# Nanobody mutations against restriction endonuclease fold toxin 7

The nanobody covers a surface formed largely by the two ends of its target, restriction endonuclease fold toxin 7 from Xanthomonadales. The N-terminal strand offers backbone for hydrogen bonding, while the C-terminal strand and tail offer nonpolar side chains. Every structure and effect described here is a computer prediction rather than a measurement.

Target sequence: MRKVANIGDKVAVQMGSGKTRFPDGIIESISLSEVKNVSRQGLTSQIRDYLQFSRDNNLRFDLYTNDDTKISGPLQAIIDAGDINHVRLPMN

Starting nanobody: DVQLVESGGGLVQPGGSLRLSCAASGFTSSIKLMSWFRQAPGKEREFIGAIIVSITLQYYADSEKGRFTISRDNSKNTLYLQMNSLRPEDTAVYYCAAIVVSSKDKHNTLDYWGQGTLVTVSS

Computed backbone of the complex, before any changes:
Amino acid sequence: MRKVANIGDKVAVQMGSGKTRFPDGIIESISLSEVKNVSRQGLTSQIRDYLQFSRDNNLRFDLYTNDDTKISGPLQAIIDAGDINHVRLPMN
Amino acid sequence: DVQLVESGGGLVQPGGSLRLSCAASGFTSSIKLMSWFRQAPGKEREFIGAIIVSITLQYYADSEKGRFTISRDNSKNTLYLQMNSLRPEDTAVYYCAAIVVSSKDKHNTLDYWGQGTLVTVSS
């Protein structure tokens, strides 16, 4: 999948874990967005970092995946609880 | 409800360029994603690319070779497809589609579709 940002480049963000990460979008006081074109998505350190950052900053965490991405049980539980807004998009 | 209307299709020579438009109306503030598809006669519908509205991020199918560019005018709720270096293989009906709310369905489909606009690339 080829991604092209229209407004600005990705912004470096310091995570609560101490790592610097580059979410695909961040809208101050509204949302953090990450786009994953993968066959499987689990509750990785990246996702956990974004989840914690979103909670700490009162942001909606929007996670975009393709239609076929398989979501791990732990990640699905968080999505079902409403802590991650998971949206499936056409990517192929 | 959202309505999508494509325009700008027509006959163009190989090597030429064409810009398609998709005007959105209705509850346009609910649109999360707008996308372009095409369908050539006798073939399956093919994803071209999309834009995630909230973050203005365009993405394209792996098969797309960089000849097409997606853009959107927020003030007009209009999606564009700029097509360059057109080839006869690009002959198809081009469709605009949109997702207006997040879906939890694993077999997520686009919620709204336009009627299509025909592009013919021929000498």

Numbering is sequential along each chain, with no antibody scheme. Initially, binder Thr56, Gln58 and Tyr60 pair backbone to backbone with target Asn6, Val4 and Arg2. Binder Leu33, Phe37, Phe47, Ile52, Tyr59 and Leu110 gather around target Leu89 and Pro90. All mutations are in the binder, and each mutant is built on and compared with the best design so far.

1. Leu33→Ile/Ser54→Phe is a predicted loss for binding. Beforehand, Leu33 in CDR1 rests on target Leu89, and Ser54 in CDR2 grazes target Ile27 and Tyr64. The mutant cannot be placed reliably on the target, and neither mutation can be blamed alone. Both are dropped.

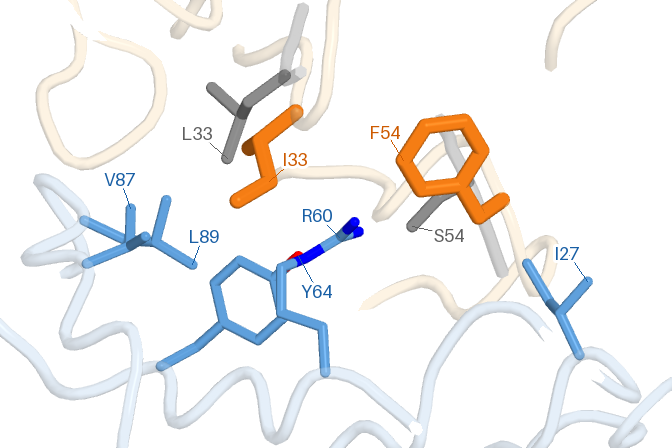
Leu33→Ile/Ser54→Phe, with old side chains gray, new ones orange, and target residues including Ile27, Tyr64 and Leu89 blue. Throughout, dashed lines are the polar contacts of just the one model drawn; the discussion ignores those that don't recur across predictions.

2. Following Thr56→Val, the modelled complex shows impaired binding. This CDR2 threonine lies against target Asn6 and pairs with its backbone. Valine swaps a hydroxyl for a methyl and could in principle keep that pairing, so the contacts do not explain why the pose becomes uncertain. Threonine stays.

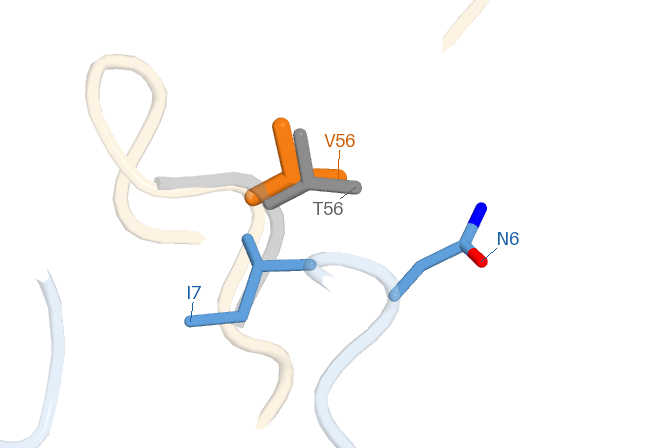
Thr56→Val beside target Asn6 and Ile7.

3. It would seem that Leu110→Val leaves predicted affinity about where it was. The shorter CDR3 side chain no longer reaches target Pro90, which gains binder Ile99 as a partner and loses binder Phe37. The backbone bond from binder Thr56 to target Asn6 also goes. Ile99 may partly compensate, but the mutation is not kept.

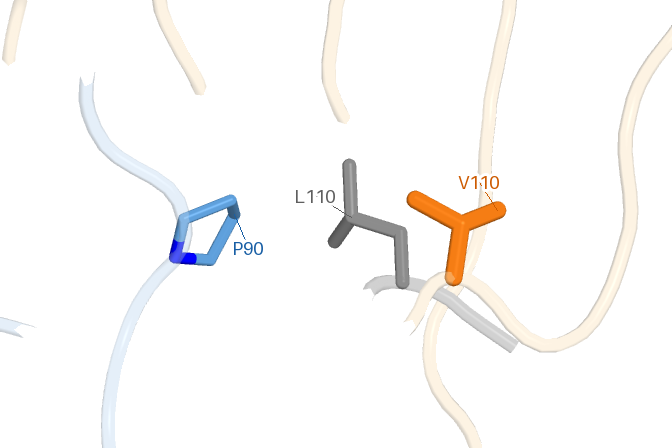
Leu110→Val with target Pro90.

4. For binding to the target, Leu57→Ala is computed to be detrimental. Leu57 sits within the paired stretch of CDR2, against target Lys3. Alanine leaves no dependable pose, perhaps because the backbone pairing needs a larger nonpolar side chain covering it. Leucine is retained.

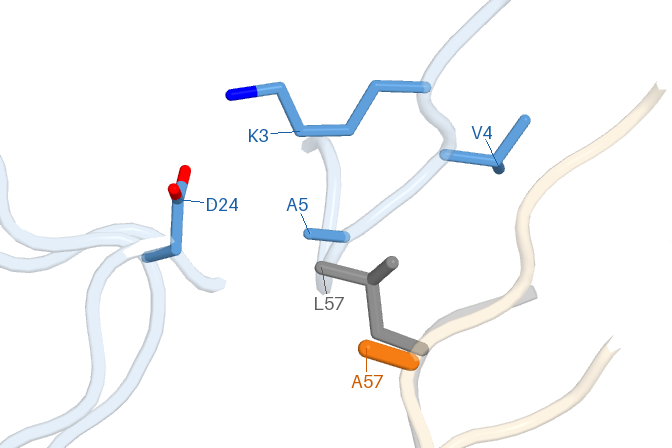
Leu57→Ala with target Lys3, Val4, Ala5 and Asp24.

5. In terms of predicted binding, Ile52→Leu/Tyr59→Asp is a step backward. In CDR2, Ile52 contacts target Tyr64 and Leu89, while Tyr59 spans target Met1, Leu89, Pro90 and Met91 and hydrogen-bonds to the Pro90 backbone. Putting a carboxylate in that nonpolar patch is plausibly costly, though the two effects are not separated here. The mutant has no clear placement and is discarded.

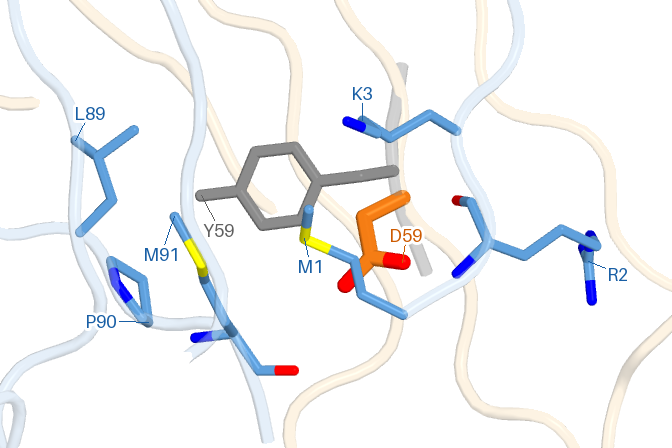
Tyr59→Asp laid onto the earlier design's pose, with target Met1, Leu89, Pro90 and Met91.

6. With Ile99→Phe, affinity is expected to decrease. Ile99 in CDR3 only brushes target Arg88 and Pro90. A rigid ring may be too bulky there, although without a trustworthy pose that remains a guess. Isoleucine stays.

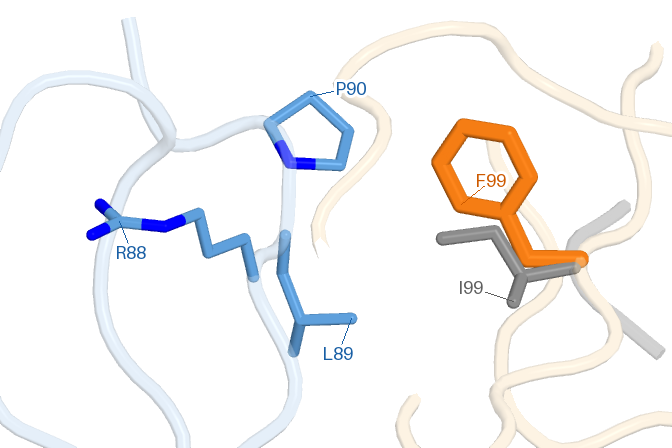
Ile99→Phe laid onto the earlier design's pose, with target Arg88, Leu89 and Pro90.

7. Leu33→Tyr is a predicted gain for binding. Tyrosine keeps the contact with target Leu89, extends to Pro90 and hydrogen-bonds to its backbone, which probably accounts for the benefit. Elsewhere, binder Leu57 picks up target Asp24, while binder Phe37 and Tyr59 let go of target Pro90 and Leu89, respectively. This becomes the best design so far.

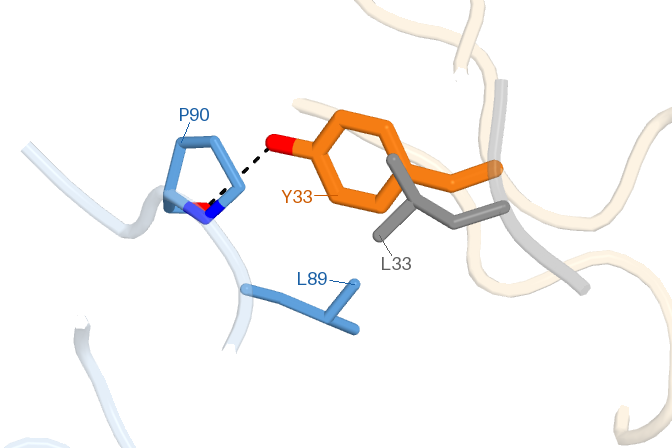
Leu33→Tyr with target Leu89 and Pro90.

8. Following Thr56→Arg/Val101→Asn, the modelled complex shows improved binding. Arg56 preserves the backbone bond to target Asn6 but loses threonine's packing there. Position 101 in CDR3 has no lasting target contact with either side chain. The contacts do not explain the gain, and both mutations are carried forward.

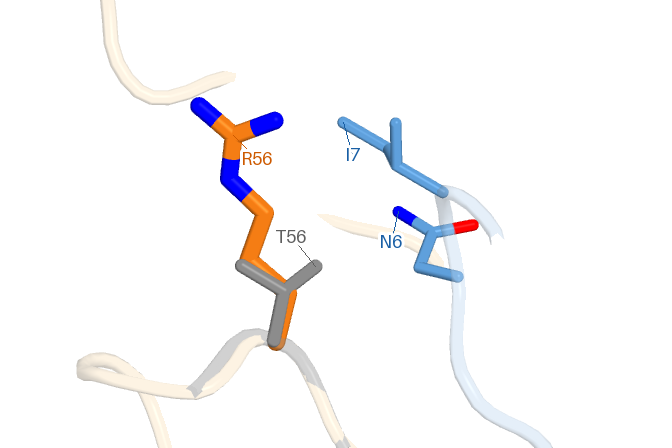
Thr56→Arg beside target Asn6 and Ile7.

9. Ile52→Leu, now alone, would seem to leave computed affinity lower. Leucine still meets target Tyr64 and Leu89, and binder Leu57 and Gln58 add packing against target Val35 and Val4. However, binder Tyr59 loses its hydrogen bond to target Pro90, suggesting that the altered branching disturbs its neighbours. Isoleucine is retained.

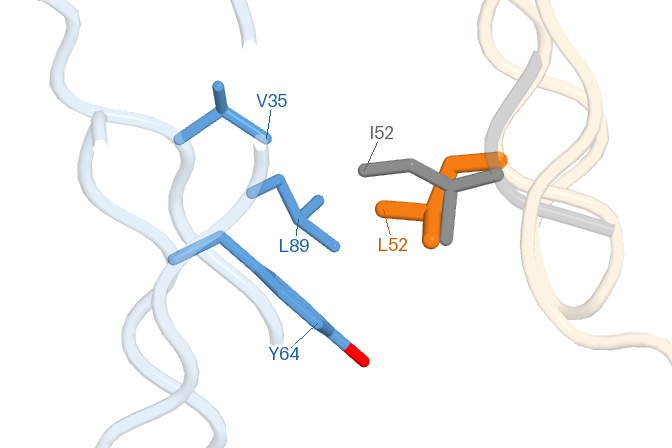
Ile52→Leu with target Val35, Tyr64 and Leu89.

10. For binding, Tyr33→Ala/Asp105→Tyr is predicted to be beneficial. Alanine gives up target Pro90 but still touches Leu89, which binder Tyr59 and Ile99 now contact too, possibly because removing the ring makes room. Tyr105 in CDR3 skims target Asp80, whereas aspartate had no stable partner. Binder Lys32 gains target Val87, binder Leu57 leaves target Asp24, and binder Phe68 loses a backbone hydrogen bond to target Arg2. Both mutations are kept, with neither credited alone.

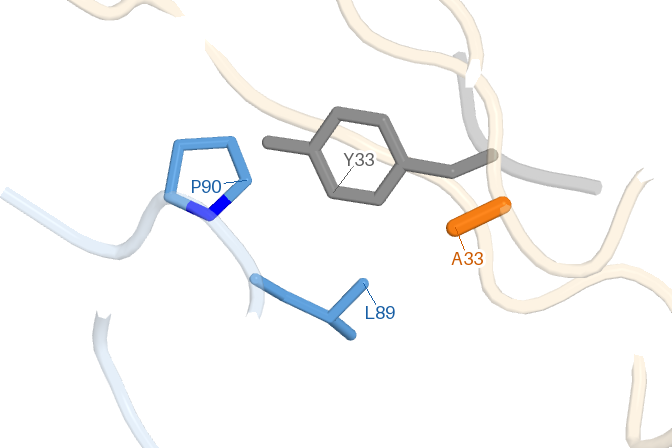
Tyr33→Ala with target Leu89 and Pro90.

11. In terms of modelled binding, Lys32→Ala is neither a gain nor a loss. Trimming this CDR1 lysine removes its contact with target Val87. Packing also lapses between binder Arg56 and target Asn6, and between binder Tyr59 and Ile99 and target Leu89. Why this costs so little is unclear. Lysine stays.

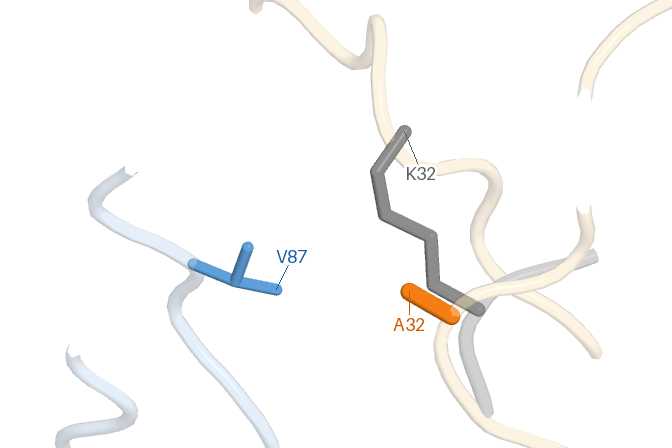
Lys32→Ala with target Val87.

12. With Ser54→Tyr/Ile55→Glu, affinity is expected to fall sharply. Ile55 in CDR2 lies across target Gly25, Ile27 and Ser33, and its backbone bonds to target Asn6. Glutamate may bury a charge there, while tyrosine may crowd the space beside target Tyr64. No convincing pose emerges, and the pair is dropped.

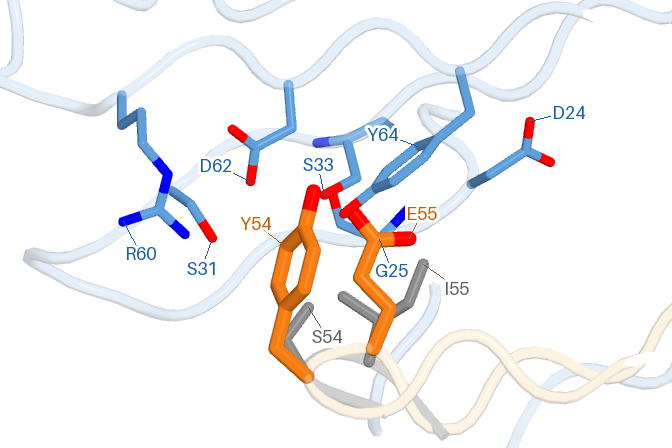
Ser54→Tyr/Ile55→Glu laid onto the earlier design's pose, with target Gly25, Ser33 and Tyr64.

13. Ser54→Asp/Leu57→Arg is a large predicted loss for binding. In the best design so far, Ser54 lightly touches target Ile27 and Tyr64, and Leu57 leans on target Ala5. Charges probably suit these mostly nonpolar partners poorly, though either mutation could be responsible. The mutant's placement is uncertain, and it is set aside.

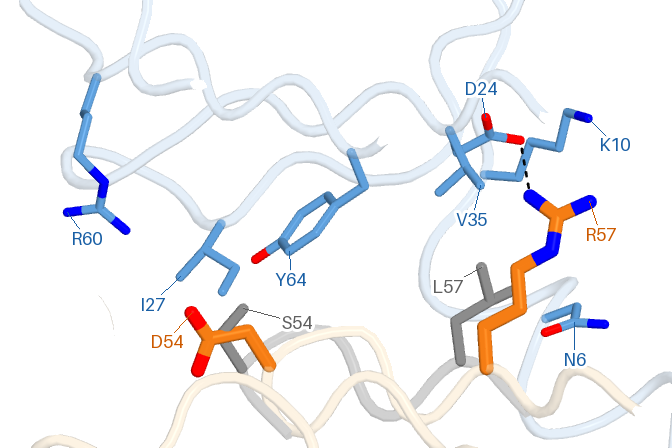
Ser54→Asp/Leu57→Arg with target Asn6, Asp24, Ile27 and Tyr64.

14. Following Tyr105→Trp, the complex shows improved binding in the prediction. The faint contact with target Asp80 disappears, and tryptophan finds no consistent partner, so direct contacts offer no explanation. The mutation is carried forward.

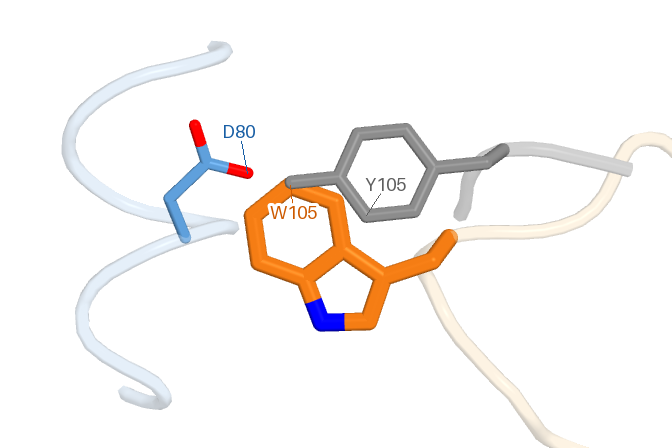
Tyr105→Trp with target Asp80.

15. Lys32→Ala, repeated with Trp105 present, would seem to leave predicted affinity far lower. Neither lysine nor alanine holds a target contact here, yet binder Leu57 loses target Lys3 and binder Ile99 loses target Pro90. The effect may be indirect, through loop conformation. Lysine is retained.

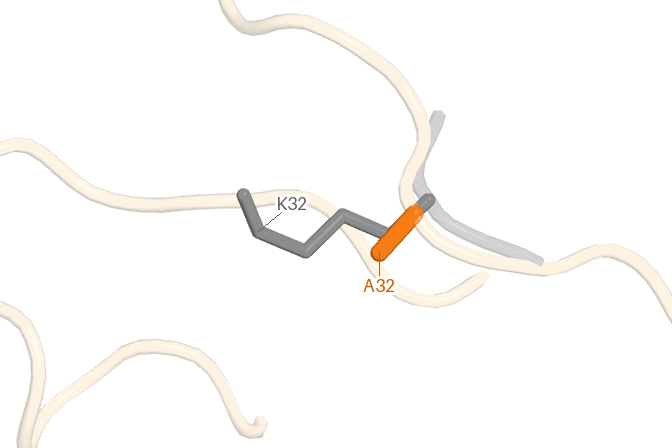
Lys32→Ala, with no target residue close enough to be drawn.

16. For computed binding, Ser54→Met is neutral. Methionine settles against target Ile27, which serine only brushes, and loses the slight touch on target Tyr64. A flexible nonpolar chain apparently fits without adding much, so serine stays.

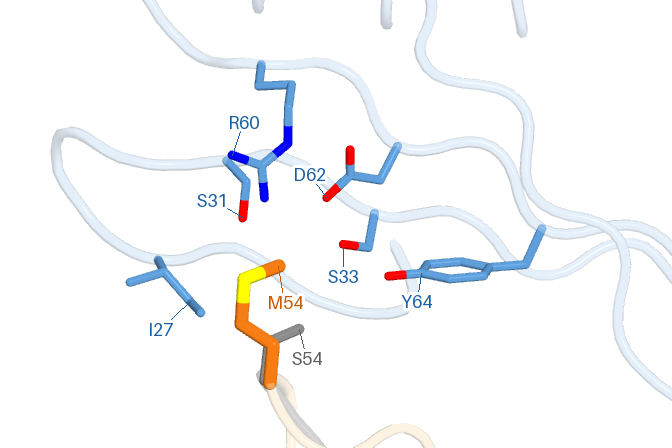
Ser54→Met with target Ile27, Ser33 and Tyr64.

The best design overall is mutant 14, which differs from the start by Leu33→Ala/Thr56→Arg/Val101→Asn/Asp105→Trp. It is predicted to bind far better than the starting nanobody, with moderate confidence in the modelled interface.

Final nanobody: DVQLVESGGGLVQPGGSLRLSCAASGFTSSIKAMSWFRQAPGKEREFIGAIIVSIRLQYYADSEKGRFTISRDNSKNTLYLQMNSLRPEDTAVYYCAAIVNSSKWKHNTLDYWGQGTLVTVSS

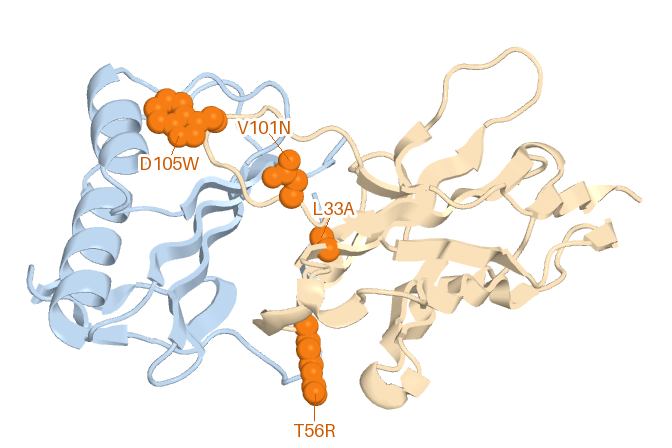
The whole final complex, with the target pale blue, the binder pale orange and side chains that differ from the start as orange spheres.

Against this target, the predictions favor a binder whose backbone at positions 56, 58 and 60 pairs with the target's N-terminal segment, supported by nonpolar Ile55 and Leu57. They also favor aromatic and aliphatic cover for target Leu89 through Met91, supplied by binder Phe37, Phe47, Ile52, Tyr59, Ile99 and Leu110. Binder position 33 accommodates tyrosine or, alongside an aromatic residue at 105, alanine. Arg56 with Asn101 is favored as a pair, and so is Trp105 with Lys32 preserved, although direct contacts explain neither preference.

The single changes to avoid in the binder are leucine at 52, valine at 56, alanine at 57, phenylalanine at 99 and, once Trp105 is present, alanine at 32. Charges at 54, 55, 57 or 59 and aromatic rings at 54 also look unfavorable, though that evidence comes entirely from double mutants.